Antibody substitutions at a helical site on a DUF4254 protein

The site on this DUF4254 domain-containing protein from Actinomycetes posed a problem of mixed chemistry. Its helices and a short loop displayed a tryptophan and several leucines among charged side chains, so a binder had to cover hydrophobic surface without stranding the neighbouring charges away from water. All structures and binding outcomes here were computed, and none was measured.

Target sequence: MSKTSEREAVMDRLWEEHLRATFPDRLRGAEPAGIEMVLLDAAIAGCVSTWQDNGGYLDNELLRILRKRIADLDQVLPLLTDTEELRYCWRLHRLAVHAADSGARLH

Starting antibody Fv: VH: EVQLVQSGAEVKKPGSSVKVSCKASGYISTDGIVSWVRQAPGQGLEWMGEIDPKVNFTYYAQKFQGRVTITADESTSTAYMELSSLRSEDTAVYYCARLEFEDDTLEIYWGQGTLVTVSS VL: NFMLTQPHSVSESPGKTVTISCTRSSGSIERLFLQWYQQRPGSAPTTVIYRGDERPSGVPDRFSGSIDSSSNSASLTISGLKTEDEADYYCQSYDWSTDQWVFGGGTKLTVL

Numbering runs sequentially along each chain, with no antibody scheme applied. Each design was made from, and compared with, the best one up to that point, called the working design.

The first substitution was light-chain F33L, in CDR-L1, where the phenylalanine lay against target Leu86 and Trp90. For binding to the target, it was predicted to be beneficial, and it entered the working design. Leu33 kept both partners, although heavy-chain Ile33 lost contact with target Trp90. A smaller hydrophobic side chain may have fitted more comfortably, but the contacts alone did not explain the gain.

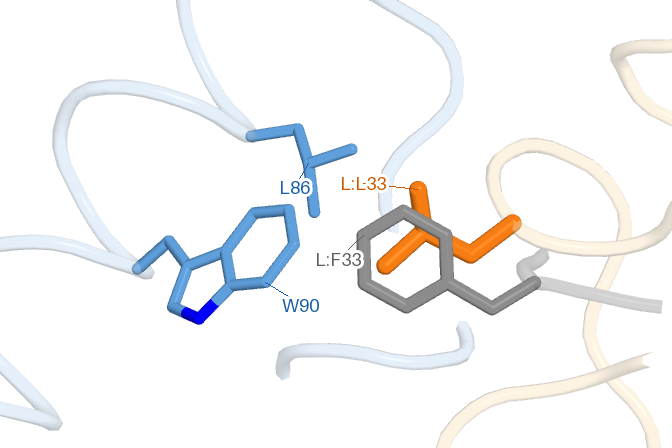
Light-chain F33L beside target Leu86 and Trp90, with the old side chain gray, the new one orange and the target residues blue. The close-ups each come from a single predicted structure, whose polar contacts are dashed; a bond that most other predictions lack is treated as absent in the text.

Heavy-chain L106Y replaced a CDR-H3 leucine that rested on target Thr83. Incorporating it was expected to reduce affinity sharply, so leucine stayed. No reliable binding pose emerged, which left the cause uncertain, though the space beside the threonine may have been too tight for a tyrosine ring.

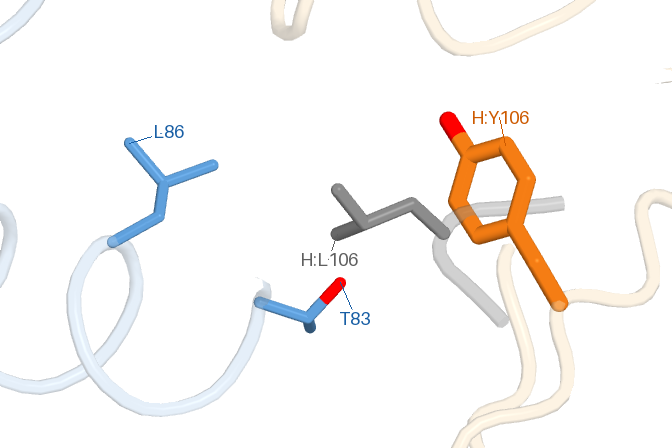
Heavy-chain L106Y laid onto the earlier design's pose, near target Thr83 and Leu86.

Also in CDR-H3, heavy-chain L99F changed a leucine that packed against target Trp90. Modelling it suggested much poorer binding, and it was dropped. Phe99 found no consistent contact with the target. Heavy-chain Asp52 also lost its salt bridge to target Arg87, while heavy-chain Leu106 and light-chain Trp101 came away from target Thr83 and Trp90, respectively. The bulkier ring probably disturbed the packing around it.

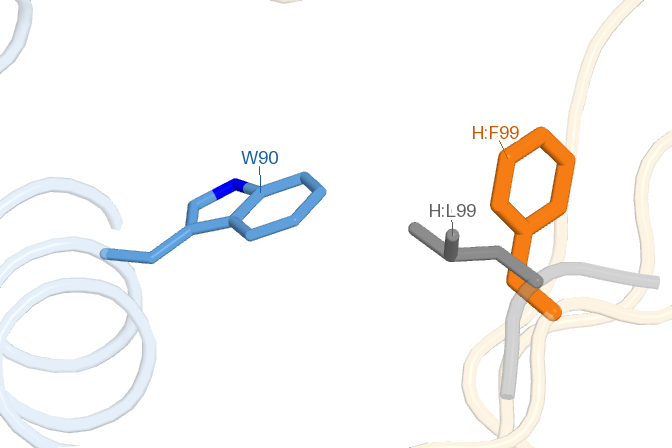
Heavy-chain L99F with target Trp90.

Heavy-chain Y59M altered a CDR-H2 tyrosine that had contacted target Arg94 and His98 at the start but only grazed target Val97 in the working design. Predicted affinity for the variant went down steeply, and tyrosine was retained. The complex could not be modelled with confidence. So faint a contact did not account for the loss, although the ring may have helped support the antibody's own loops.

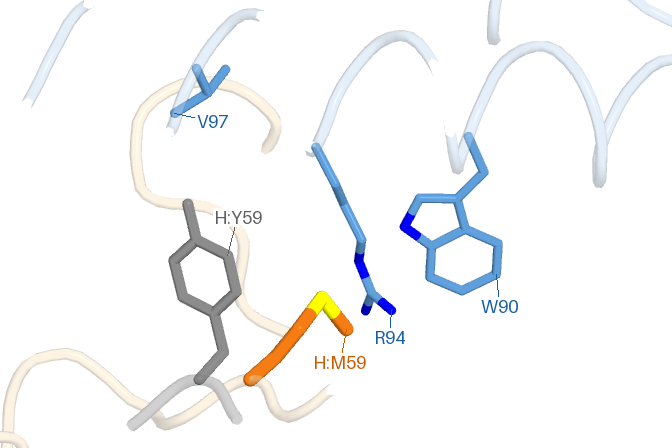
Heavy-chain Y59M laid onto the earlier design's pose, with target Trp90, Arg94 and Val97.

Light-chain W96L exchanged a CDR-L3 tryptophan that spread across target Leu77, Pro78, Leu86, Trp90 and His93. For binding, the substitution was computed to be highly detrimental, and it was not kept. The variant had no dependable pose. Leucine is hydrophobic too, but it presumably could not span the patch covered by the broad, flat indole.

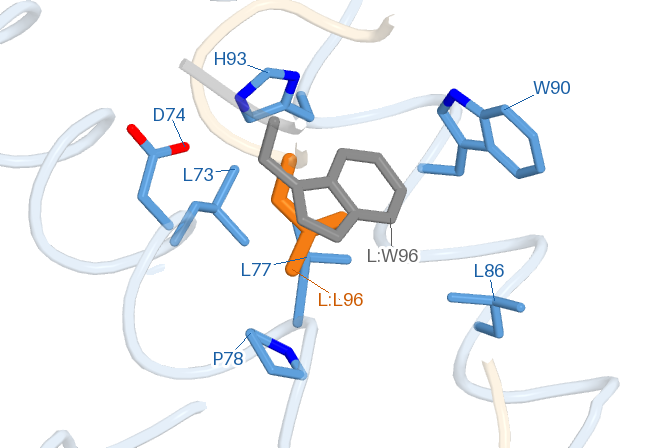
Light-chain W96L laid onto the earlier design's pose, among target residues including Leu77, Pro78, Leu86, Trp90 and His93.

In CDR-L2, light-chain R51Y replaced an arginine that hydrogen-bonded to target Thr83. Incorporating it was predicted to cut affinity severely, so arginine remained. Tyr51 leaned on the threonine without that bond, and the pose shifted. Heavy-chain Asp31 and Asp52 lost their salt bridges to target Arg87, and heavy-chain Phe57 left target Arg94. Making room for the ring seemed to carry a cost across the interface.

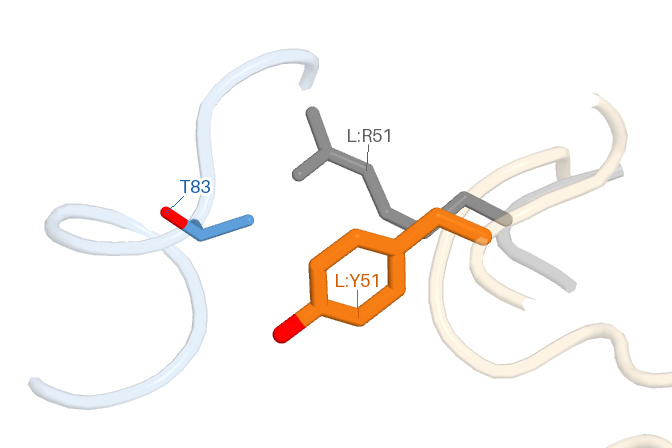
Light-chain R51Y beside target Thr83.

Light-chain W96I returned to the tryptophan covering target Leu77, Pro78, Leu86, Trp90 and His93. The calculation suggested far poorer binding, and tryptophan stayed. As with leucine, no trustworthy pose was found. Differently branched aliphatic side chains had now fared alike, implying that this position needed the ring's size or shape as well as hydrophobicity.

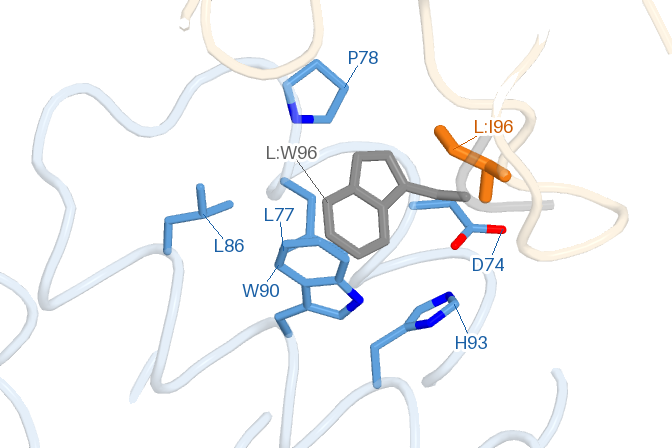
Light-chain W96I laid onto the earlier design's pose, with target Asp74, Leu77, Pro78, Leu86, Trp90 and His93.

Heavy-chain N56G removed a CDR-H2 side chain that brushed target Val10 and Arg13. Predicted affinity went up, and the substitution joined light-chain F33L in the working design. Gly56 made only a glancing contact with Val10, while heavy-chain Ile33 regained its packing on target Trp90. Glycine permits backbone angles that most residues disfavor, so it may have let the loop settle with less strain.

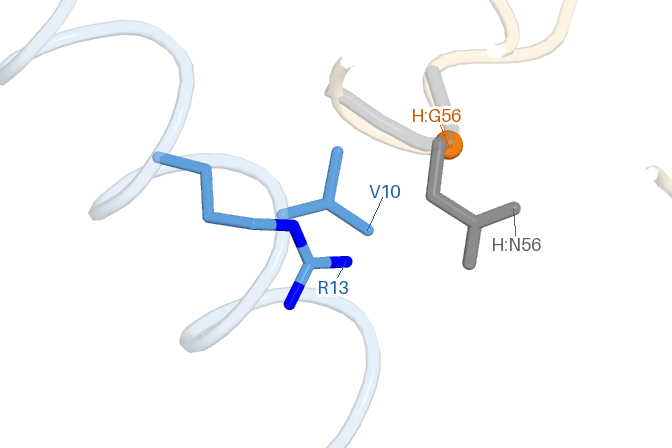
Heavy-chain N56G near target Val10 and Arg13.

Light-chain W101A truncated a CDR-L3 tryptophan that sat against target Trp90. Its modelled effect on binding was strongly detrimental, and it was set aside. The antibody could no longer be placed confidently on the target. Alanine probably left a cavity beside Trp90, and it may also have removed support from neighbouring antibody loops.

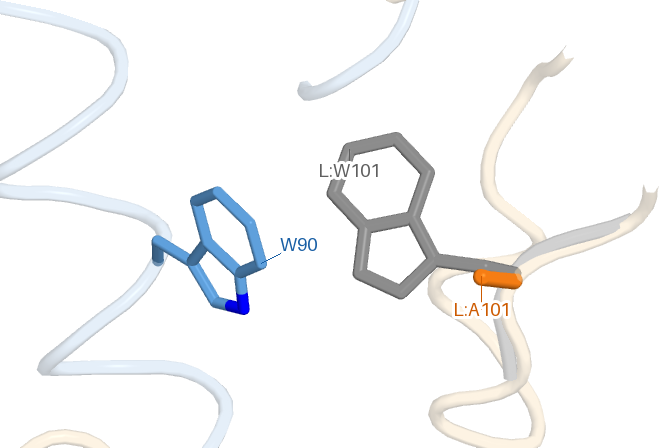
Light-chain W101A laid onto the earlier design's pose, beside target Trp90.

Light-chain R31G changed a CDR-L1 arginine that hydrogen-bonded to the backbone of target Thr81. Incorporating it was expected to lower affinity greatly, so the working design stood. Gly31 only skimmed target Pro78. Light-chain Arg51 took up a bond to the Thr81 backbone and heavy-chain Phe101 reached target Thr83, but heavy-chain Ile33, heavy-chain Leu106 and light-chain Glu30 lost their packing. Heavy-chain Asp31 also came close to the like-charged target Glu17. The arginine may therefore have helped hold the wider interface in register.

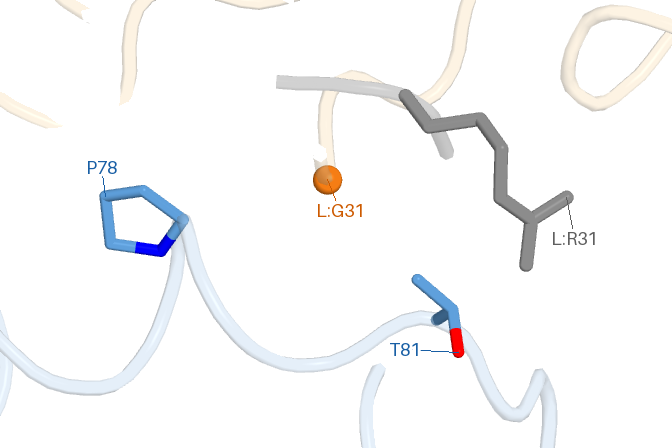
Light-chain R31G with target Pro78 and Thr81.

Heavy-chain V55Y replaced a CDR-H2 valine that nestled against target Arg13 and Leu14 and hydrogen-bonded to Arg13 through its backbone. Modelling suggested poorer binding, and valine was kept. The antibody adopted a different pose, with Tyr55 lying on target Ala21 and hydrogen-bonding to the backbone of target Thr22. The ring was probably too large for the valine's place.

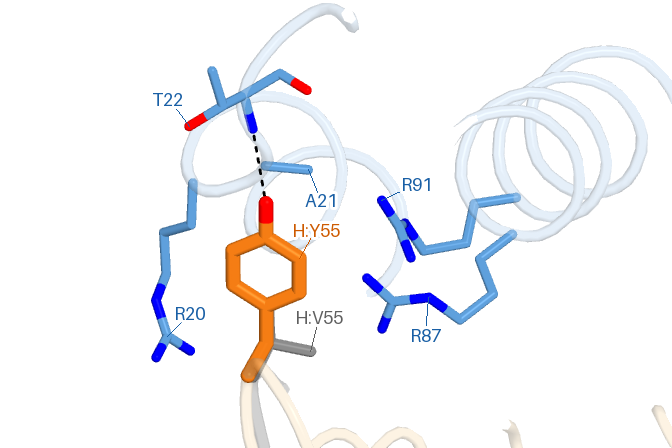
Heavy-chain V55Y with the old binder laid onto the new pose, showing target Arg20, Ala21, Thr22, Arg87 and Arg91.

Heavy-chain V55T swapped the same valine, against target Arg13 and Leu14, for a polar residue of similar shape. Predicted affinity fell, and the substitution was not carried forward. Thr55 preserved the packing and backbone hydrogen bond and also touched target Glu17, so lost contacts were not the explanation. Partly burying a hydroxyl may have cost more than it returned. Together with the tyrosine result, this pointed to a small, nonpolar side chain.

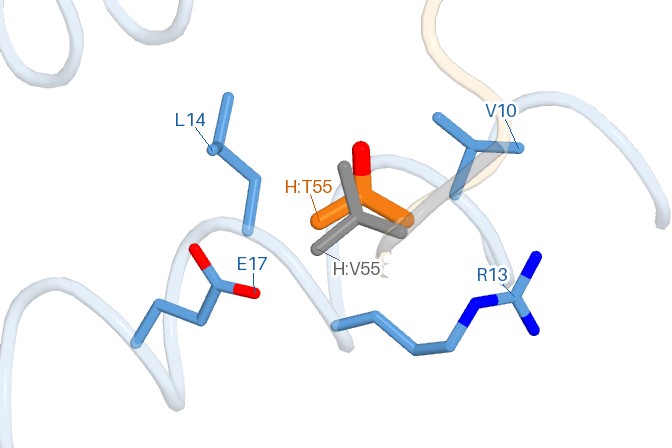
Heavy-chain V55T among target Val10, Arg13, Leu14 and Glu17.

Light-chain D99S changed a CDR-L3 aspartate that hydrogen-bonded to target His93. For binding, it was predicted to be beneficial, and it was added to the working design. Ser99 scarcely reached His93, but light-chain Arg31 gained packing on target Leu79 and a backbone-to-backbone hydrogen bond with target Pro78. Heavy-chain Asp52 gave up its salt bridge to target Arg87 and settled against target Arg94, which lost its bridge to heavy-chain Glu50. The benefit may have come from this rearrangement, or from no longer having to strip water from the aspartate.

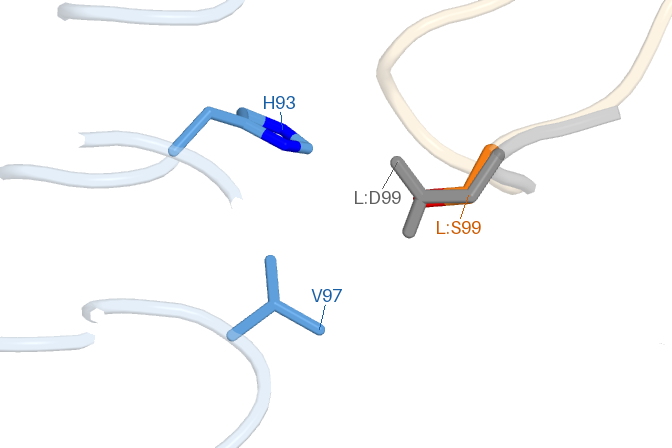
Light-chain D99S near target His93 and Val97.

Light-chain E30D shortened a CDR-L1 glutamate that lay on target Pro78. Incorporating it was not expected to alter affinity appreciably, so glutamate stayed. Asp30 kept the proline contact, and light-chain Arg31 picked up packing on target Leu80. The length of this acidic side chain apparently mattered little.

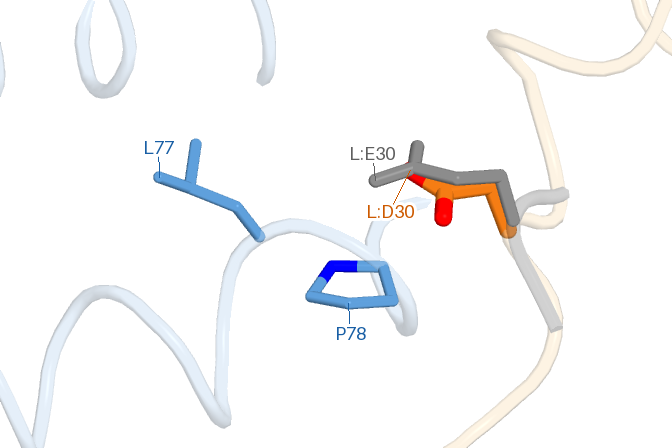
Light-chain E30D beside target Leu77 and Pro78.

Light-chain S28Y enlarged a CDR-L1 serine in marginal contact with target Pro78 and Leu79. The calculation suggested essentially unchanged binding, and serine was retained. Tyr28 packed against target Ala33 and Leu79, and heavy-chain Val55 gained contact with target Val10. Extra packing at the rim may simply have been too exposed to add much.

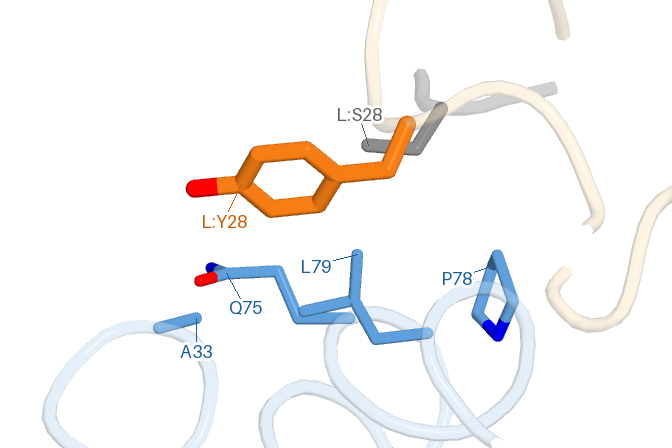
Light-chain S28Y with target Ala33, Gln75, Pro78 and Leu79.

The best design overall combined light-chain F33L/D99S with heavy-chain N56G. It was predicted to bind far better than the start, with a confidently modelled interface.

Final sequence: VH: EVQLVQSGAEVKKPGSSVKVSCKASGYISTDGIVSWVRQAPGQGLEWMGEIDPKVGFTYYAQKFQGRVTITADESTSTAYMELSSLRSEDTAVYYCARLEFEDDTLEIYWGQGTLVTVSS VL: NFMLTQPHSVSESPGKTVTISCTRSSGSIERLLLQWYQQRPGSAPTTVIYRGDERPSGVPDRFSGSIDSSSNSASLTISGLKTEDEADYYCQSYDWSTSQWVFGGGTKLTVL

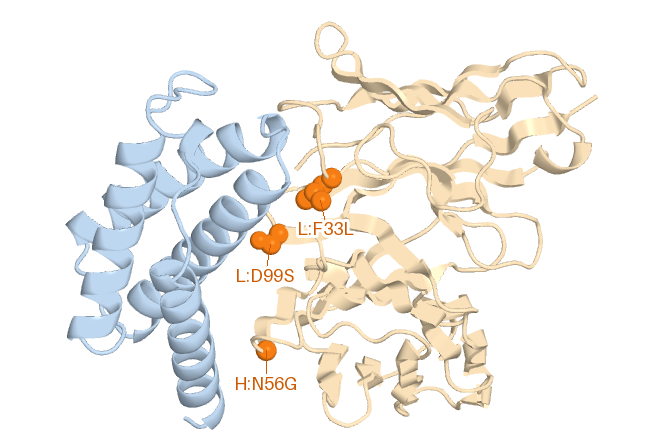
The whole final complex, with the target pale blue, the binder pale orange and the side chains that differ from the start as orange spheres.

Taken together, the predictions favored a closely fitted hydrophobic core around target Leu86 and Trp90. It was built from tryptophans at light-chain 96 and 101 and leucines, in preference to phenylalanines, at light-chain 33 and heavy-chain 99. Heavy-chain Ile33, heavy-chain Phe101 and light-chain Tyr94 also met Trp90 but were never varied. In heavy-chain CDR-H2, the preference was for a small nonpolar valine at 55, glycine at 56 and tyrosine at 59. Around the target loop and Thr83, it was for arginines at light-chain 31 and 51 and leucine at heavy-chain 106, while near target His93 serine outranked aspartate at light-chain 99.

The final model also paired the target's charges, through residues whose importance went untested: heavy-chain Asp31 and Asp104 with target Arg87, heavy-chain Asp52 with target Arg94, and heavy-chain Lys54 with target Glu17. The predictions argued against shrinking the light-chain tryptophans at 96 and 101, stripping light-chain Arg31 of its side chain, making heavy-chain 55 polar, or introducing aromatic rings at heavy-chain 55, 99 or 106 or light-chain 51.